A minibinder for a thioredoxin family protein from Stomatobaculum

The surface we are looking at is a helix near the C-terminus of a thioredoxin family protein from Stomatobaculum, together with the strands beside it. An 86-residue minibinder covers it with its first and fourth helices. All structures and outcomes here are computed, and no experiment backs the judgments of binding.

Target sequence: MTVEIKQYGAETCAPCVAIRRKLEEWQQAHPTVIYRYLPIEDHQEEAAQKGILSVPTVIAVIDGTEVAREAGYFSLDKMLTRLERYMKMAGEAES

Starting binder sequence: SRFERILRLIKYVEEEARDEEVRKALRRLIEIFRKYGGTLSEREVFRILSKRISNLFKKITSKYGDDDEDVDAVEFLYLIFPKIFR

A model of the two together, with the target as the first chain:
Amino acid sequence: MTVEIKQYGAETCAPCVAIRRKLEEWQQAHPTVIYRYLPIEDHQEEAAQKGILSVPTVIAVIDGTEVAREAGYFSLDKMLTRLERYMKMAGEAES
Amino acid sequence: SRFERILRLIKYVEEEARDEEVRKALRRLIEIFRKYGGTLSEREVFRILSKRISNLFKKITSKYGDDDEDVDAVEFLYLIFPKIFR
């Protein structure tokens, strides 16, 4: 099972910095999860292809499938709680 | 096998579900797979899952909205089952 969280952000985006800090802390408690911070200015083609219109945007992927996406103003805690449920369900399917 | 993985996931979601319509729908899927699982092709399994899970997802979303644990679980089934069958 491969879990990845991608955060698209920008240097001029204060909320992006706050979400990055929280995701880094959360990832330390979930060391098998891959966290990637993606400056949107360096990933413009990918952002356009994925319909990413604003920062911050946080996308969760399990085994290559996008399972969650939040952008703008949202509760990161609620998103991560939902992701933890998905990870548990995926783990049960493997056992 | 892929059938065992999907059946295990469906059983887990059914056991954790709070909404009786979700539980009933998933029990029906479990019964179908137990009765026909050795004879169904991958396309037939995919079509059964897609139709029944999609219908369940539409129904439960209209009832509870986005922040419900049962809605989350059914949405995960809808999102992940195509991956299992590739």

On the target's helix, Tyr86, Met89, Ala90 and Ala93 form a largely nonpolar patch that continues onto Val67 in a strand. Around it lie the target's charged Lys78, Arg82, Arg85, Lys88, Glu92 and Glu94. Every edit is made to the binder, and each variant is built on the running best and compared with it.

Variant 1. We begin with Asp67→Gln + Phe76→Asn. Asp67, in a loop, forms a salt bridge with target Lys78, while Phe76, in helix 4, rests on target Val67, Tyr86, Met89 and Ala90. The likely effect is that binding gets weaker. The binder can no longer be placed with confidence, so there are no new contacts to describe. Losing a charge pair and putting an amide on a nonpolar patch could each contribute. We keep the starting design.

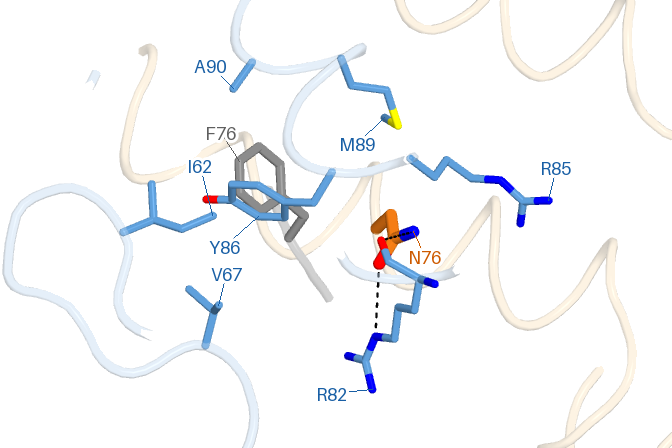
Phe76→Asn near target Val67, Tyr86, Met89 and Ala90, with the old side chain gray, the new one orange and target residues blue. The close-ups each come from a single predicted structure, whose polar contacts are dashed; the discussion ignores those that don't recur across predictions.

Variant 2. Next comes Arg8→Tyr + Tyr12→Ile + Asp72→Gly + Ile80→Ala. In helix 1, Arg8 touches target Ser95, and Tyr12 lies against target Lys88, Met89 and Glu92. In helix 4, Asp72 touches target Arg82 and pairs with Arg85, while Ile80 grazes target Thr65. According to the structural model, these edits decrease binding. The arrangement of the complex becomes uncertain. Three side chains shrink, a salt bridging group disappears and glycine may loosen the helix, but we cannot separate these effects. The starting design stays.

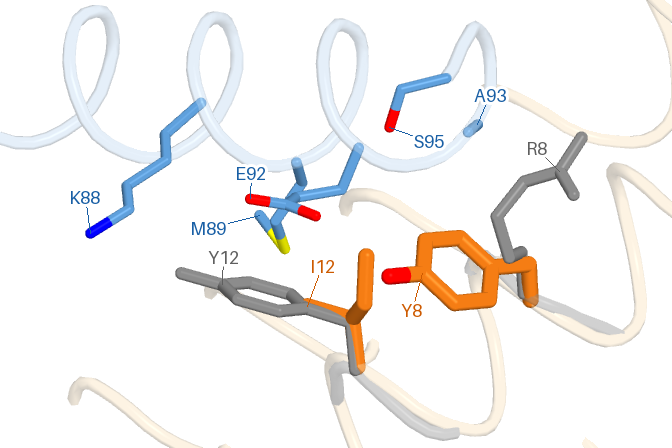
Tyr12→Ile and Arg8→Tyr laid onto the earlier design's pose, with target Lys88, Met89, Glu92, Ala93 and Ser95.

Variant 3. Now take Arg5→Tyr. Arg5, early in helix 1, only brushes target Ala93 and Glu94. Here the model predicts greatly improved binding. Tyrosine settles against both residues, probably because a flat ring covers the small alanine and the glutamate's carbon chain better than a flexible arginine does. Elsewhere, binder Arg8 shifts from target Ser95 to Ala93, binder Asp72 nestles against target Arg85, and binder Ile80 makes fuller contact with target Thr65. This becomes the running best.

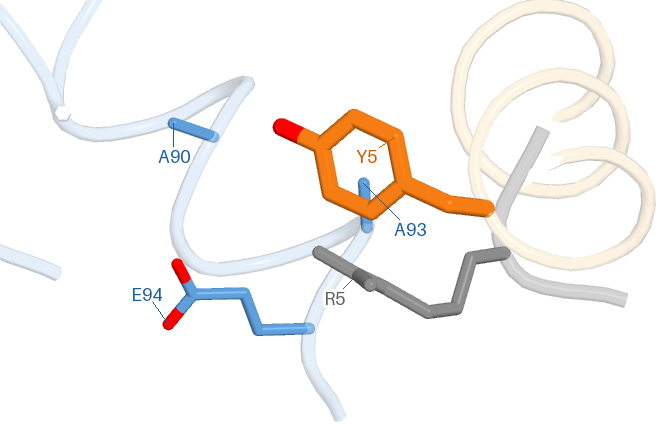
Arg5→Tyr beside target Ala90, Ala93 and Glu94.

Variant 4. Consider Asp67→Gln + Phe76→Gln. Asp67 leans on target Lys78 and pairs with its charge, and Phe76 still covers target Val67, Tyr86, Met89 and Ala90. If tested, this variant is expected to come out far behind the running best. No reliable binding mode emerges. Glutamine is longer than the asparagine tried at position 76, but it is still polar, and the charge at 67 is again missing. Neither edit is kept.

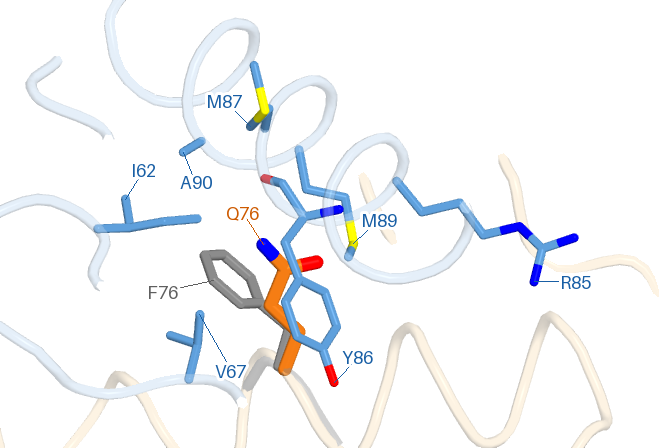
Phe76→Gln laid onto the earlier design's pose, among target Val67, Tyr86, Met89 and Ala90.

Variant 5. The binder is changed by Glu15→Arg + Asp72→Trp. Glu15, in helix 1, has no lasting contact with the target. Asp72 touches target Arg82 and Arg85 and forms a salt bridge with the latter. What follows in the prediction is enhanced binding. Trp72 spreads across target Lys78, Thr81, Arg82 and Tyr86, with a backbone hydrogen bond to Tyr86. Binder Glu75 trades its hydrogen bond to target Tyr86 for a salt bridge with Arg82, and binder Tyr12 gains contact with target Lys88. The broad ring may more than repay the lost charge pair, although Arg15, which stays clear of the target, could contribute indirectly. Both edits go forward.

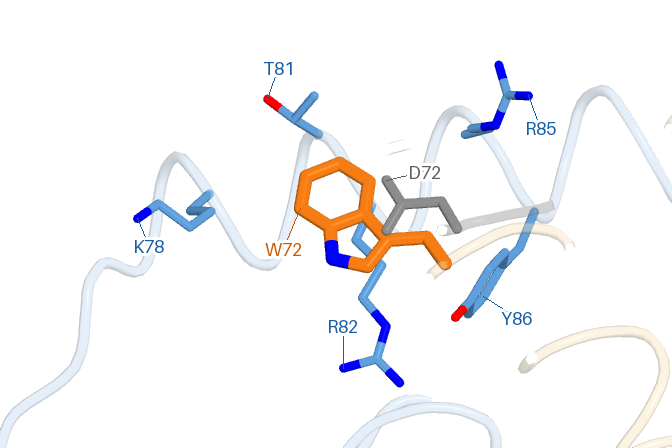
Asp72→Trp with target Lys78, Thr81, Arg82, Arg85 and Tyr86.

Variant 6. We turn to Arg28→Lys, in helix 2, where the arginine makes no steady contact with the target. The likely effect is that binding gets neither stronger nor weaker. Lysine does not engage the target either, and it preserves the positive charge, which presumably explains the tie. The running best keeps Arg28.

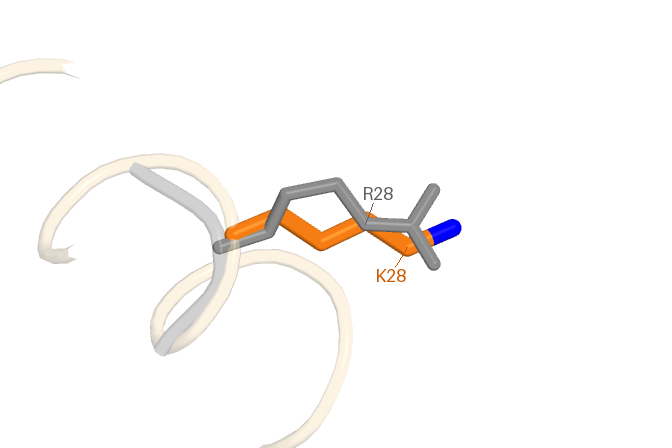
Arg28→Lys, with no target residue close enough to be drawn.

Variant 7. The edit is Tyr5→Trp, where the tyrosine lies against target Ala93 and Glu94. In the structural model, this decreases binding. Tryptophan touches the same residues, but binder Tyr12 loses its contact with target Lys88. Perhaps the bulkier ring nudges helix 1, though the contacts explain little here. Tyr5 stays.

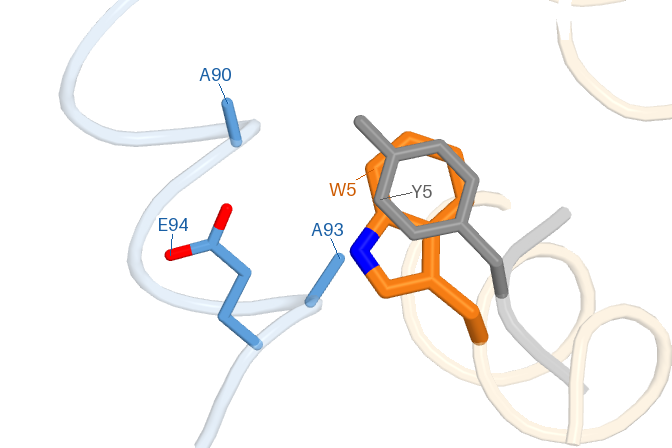
Tyr5→Trp next to target Ala90, Ala93 and Glu94.

Variant 8. Next is Leu9→Asp + Ala73→Glu. Leu9, in helix 1, contacts target Met89 and Ala93, and Ala73 meets the same methionine from helix 4. The prediction is severely impaired binding. The model finds no dependable placement for the binder. Both edits put a carboxylate against a nonpolar side chain, where giving up water is probably costly, and glutamate may also crowd the alanine's space. Both are dropped.

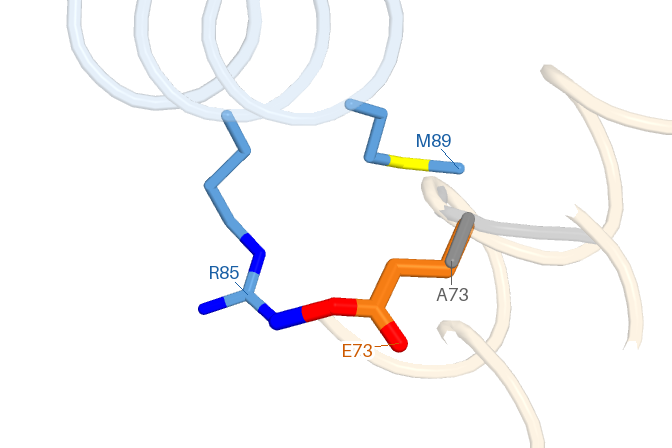
Ala73→Glu near target Arg85 and Met89.

Variant 9. Here we have Arg8→Ala + Asp67→Tyr + Glu69→Ser + Lys83→Thr. Arg8 touches target Ala93 and Ser95 and hydrogen bonds to the Ala93 backbone. Asp67 pairs with target Lys78, Glu69 skims target Arg85, and Lys83 rests on target Thr65. Put to the test, this variant is predicted to fall far behind the running best. How it would sit on the target is unclear. Several interactions around the rim are disturbed together, and their losses may add up. The running best stands.

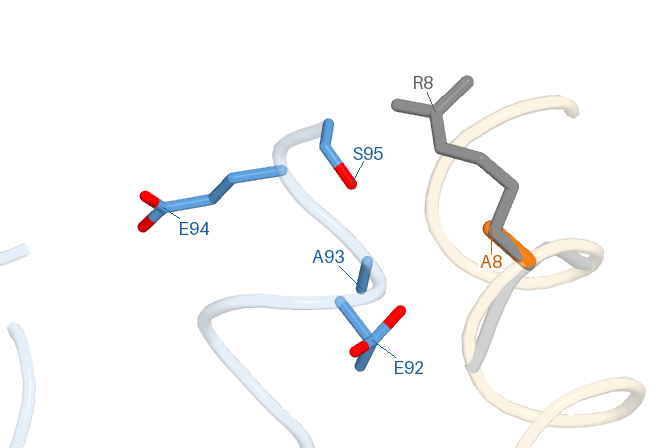
Arg8→Ala laid onto the earlier design's pose, beside target Glu92, Ala93, Glu94 and Ser95.

Variant 10. The binder now receives Asp67→Asn + Ile80→Trp. Asp67 holds its salt bridge with target Lys78, and Ile80 sits against target Thr65 on the strand. What follows is a large predicted impairment of binding. The complex has no well-defined geometry. Asparagine keeps the aspartate's shape without its charge, and tryptophan may be too big beside the strand, so either could be responsible. We keep neither.

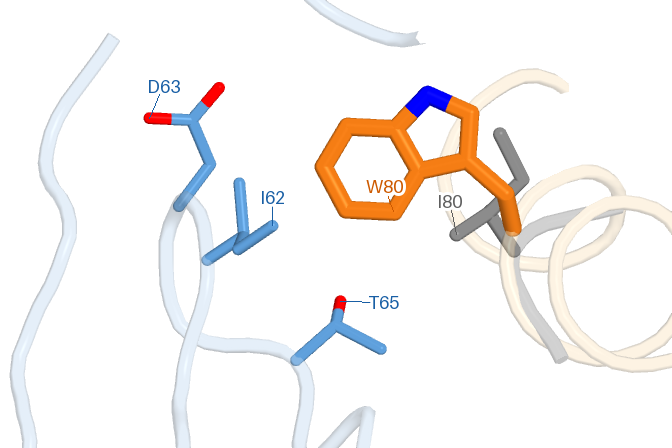
Ile80→Trp near target Ile62, Asp63 and Thr65.

Variant 11. Take Tyr5→Phe + Ile6→Met + Asn55→Glu + Arg86→Gln. Tyr5 contacts target Ala93 and Glu94. Binder Ile6 in helix 1, Asn55 in helix 3 and Arg86 at the chain's end have no regular target partner. The likely effect is binding of about the same strength. Phe5 keeps the tyrosine's contacts, and the other new residues remain out of contact. This suggests that the ring matters more than its hydroxyl. The running best is unchanged.

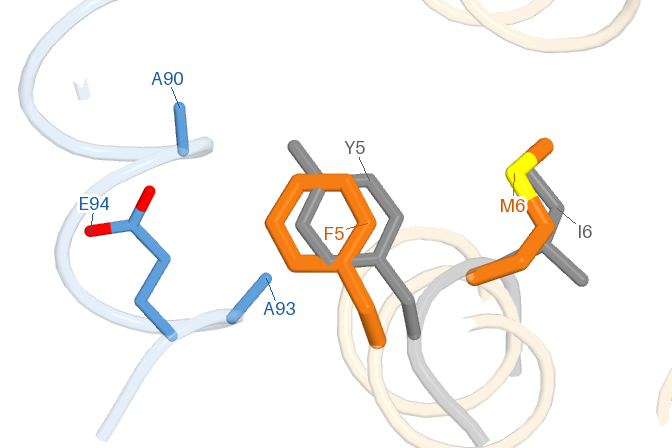
Tyr5→Phe and Ile6→Met, with target Ala90, Ala93 and Glu94.

Variant 12. Now for Leu9→Val + Glu69→Tyr. Leu9 lies on target Met89 and Ala93, while Glu69 has only a glancing contact with target Arg85. According to the model, these edits sharply decrease binding. Val9 scarcely reaches the leucine's partners, though Tyr69 gains a fuller contact and a backbone hydrogen bond with target Arg85. Binder Tyr5 also loses target Glu94, and binder Trp72 no longer rests against target Tyr86. A gap left by the shorter valine is a plausible cause, but Tyr69 could also be shifting the binder. Both edits are set aside.

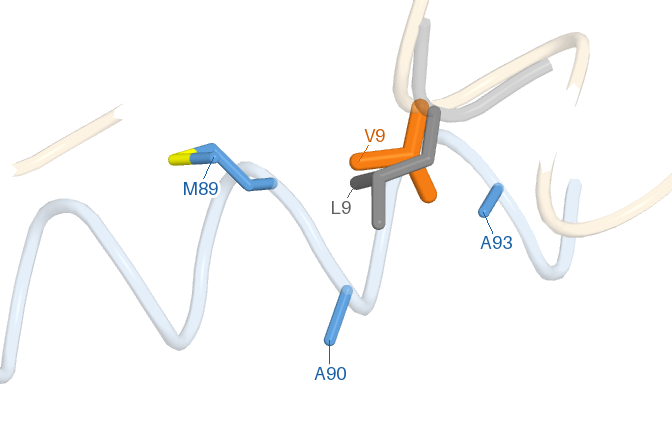
Leu9→Val facing target Met89, Ala90 and Ala93.

Variant 13. The edit is Lys59→Arg, in helix 3, where the lysine has no persistent target contact. The model predicts essentially unaltered binding. Arginine makes no such contact either, as we might expect when one long, positive side chain replaces another away from the interface. Lys59 remains.

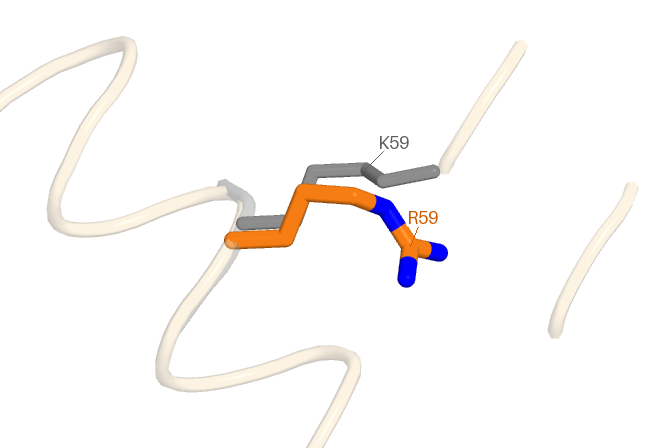
Lys59→Arg, with no target residue near enough to show.

Variant 14. Consider Trp72→Leu + Phe76→Leu. Trp72 spans target Lys78, Thr81, Arg82 and Tyr86, and Phe76 touches target Ile62, Val67, Tyr86 and Met89. In a test, this pair is expected to finish far behind the running best. Leu72 touches target Arg82, Arg85 and Tyr86, while Leu76 keeps Tyr86 and Met89 but falls short of the strands. Binder Glu75 regains its hydrogen bond to target Tyr86, but binder Asp67 loses its salt bridge with target Lys78, and binder Tyr12 leaves target Lys88. Being nonpolar seems insufficient: leucine at 76 has less reach, and at 72 it offers neither a broad ring nor a charge. Neither edit survives.

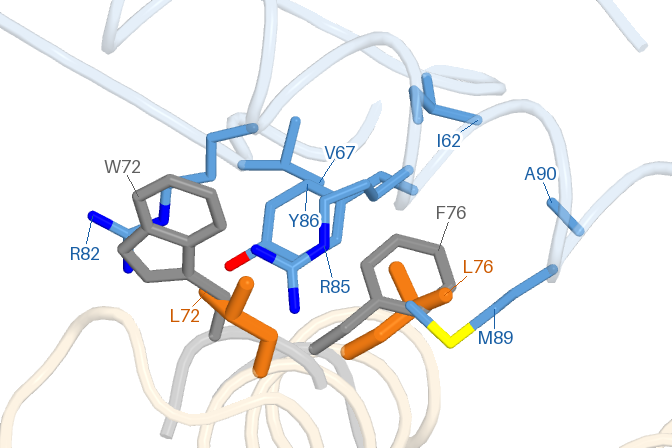
Trp72→Leu and Phe76→Leu with target Ile62, Val67, Arg82, Arg85, Tyr86 and Met89.

Variant 15. The binder is changed by Tyr12→Phe + Glu69→Pro + Trp72→Asp + Leu79→Ile. Tyr12 contacts target Lys88, Met89 and Glu92, and Glu69 grazes target Arg85. Trp72 covers target Lys78, Thr81, Arg82 and Tyr86, and Leu79 touches target Val67. The predicted result is enhanced binding. Phe12 and Ile79 keep their predecessors' partners, and Pro69 sits against target Arg85. Asp72 touches target Arg82 and restores the salt bridge with Arg85, while binder Glu75 switches from target Arg82 back to hydrogen bonding with Tyr86. Proline may steady the start of helix 4, where it is generally well tolerated. No single edit can take the credit, so we cannot say that aspartate itself beats tryptophan. All four go forward.

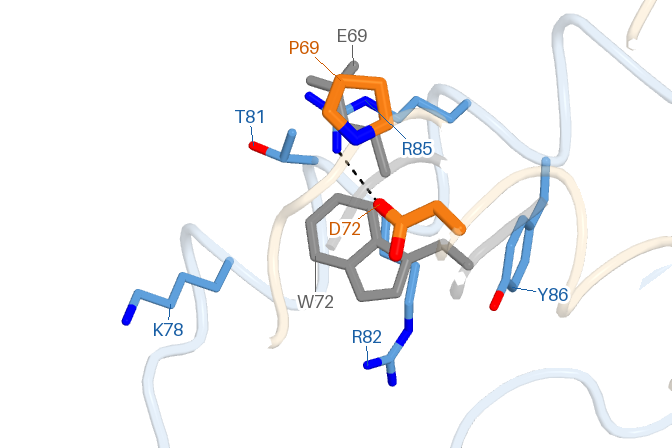
Trp72→Asp and Glu69→Pro with target Lys78, Thr81, Arg82, Arg85 and Tyr86.

Variant 16. Next comes Leu9→Phe + Phe12→Ile + Ala73→Gly + Phe76→Ser. All four original residues touch target Met89. Leu9 also reaches target Ala93, Phe12 reaches target Lys88 and Glu92, and Phe76 reaches target Val67, Tyr86 and Ala90. The likely effect is that binding gets much weaker. No trustworthy docking arrangement remains. The edits remove two rings and a methyl group around the methionine, and a new ring at 9 apparently cannot compensate. None is kept.

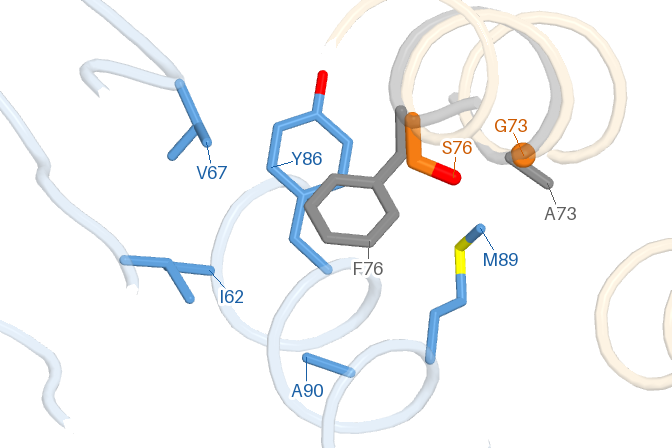
Phe76→Ser and Ala73→Gly laid onto the earlier design's pose, with target Val67, Tyr86, Met89 and Ala90.

Variant 17. We try Pro69→Asn + Phe76→Trp. Pro69 rests on target Arg85, and Phe76 on target Val67, Tyr86, Met89 and Ala90. According to the structural model, the pair greatly decreases binding. The binder's position is left unresolved. Tryptophan may overfill a space that suits phenylalanine, though losing the proline could matter too. The running best stays.

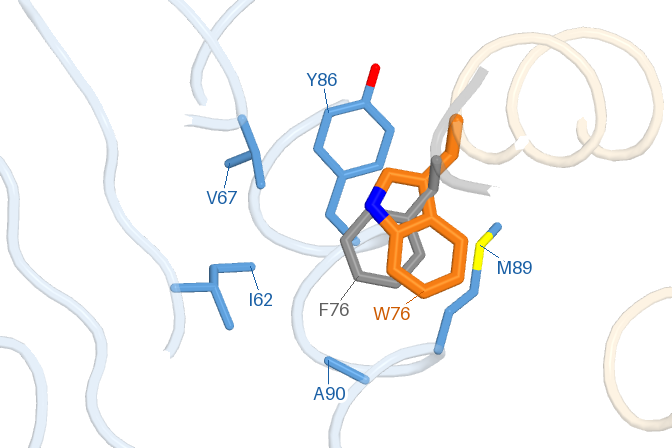
Phe76→Trp among target Ile62, Val67, Tyr86, Met89 and Ala90.

The best design overall is variant 15. It differs from the start by Arg5→Tyr + Tyr12→Phe + Glu15→Arg + Glu69→Pro + Leu79→Ile, with position 72 back at aspartate. Its interface is modelled with confidence, and its predicted binding is far better than that of the starting design.

Final binder sequence: SRFEYILRLIKFVEREARDEEVRKALRRLIEIFRKYGGTLSEREVFRILSKRISNLFKKITSKYGDDDPDVDAVEFLYIIFPKIFR

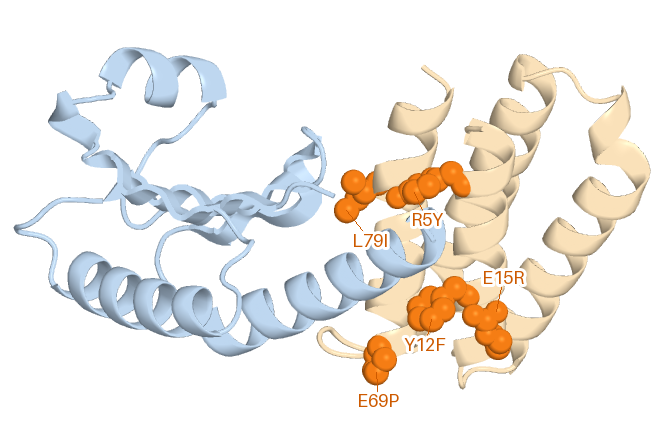
The whole final complex, with the target pale blue, the binder pale orange and side chains that differ from the start as orange spheres.

So what does this target want? The predictions favor close nonpolar packing around its Met89, supplied by binder Leu9, a tyrosine or phenylalanine at 12, the small Ala73, and Phe76, which also reaches the target's strand. Beside these, binder position 79 takes leucine or isoleucine against target Val67. The clearest single gain is a ring at binder position 5, over target Ala93 and Glu94: tyrosine is favored, phenylalanine appears equivalent and tryptophan does less well.

Along the target's positive edge, the predictions favor binder Asp67 opposite Lys78 and accommodate binder Pro69 against Arg85. Binder position 72 can offer either an aspartate to pair with that arginine or a tryptophan to cover the neighboring surface. At the rim, the best design keeps binder Arg8 by the target's C-terminus, binder Glu75 at target Tyr86 and binder Lys83 on target Thr65.

The predictions argue against putting charged or polar groups on the nonpolar patch, shortening binder Leu9, resizing Phe76, enlarging Ile80 or removing the charge of Asp67. Each of those changes came with other edits, so the individual warnings are inferences. Conservative swaps away from the interface make little predicted difference.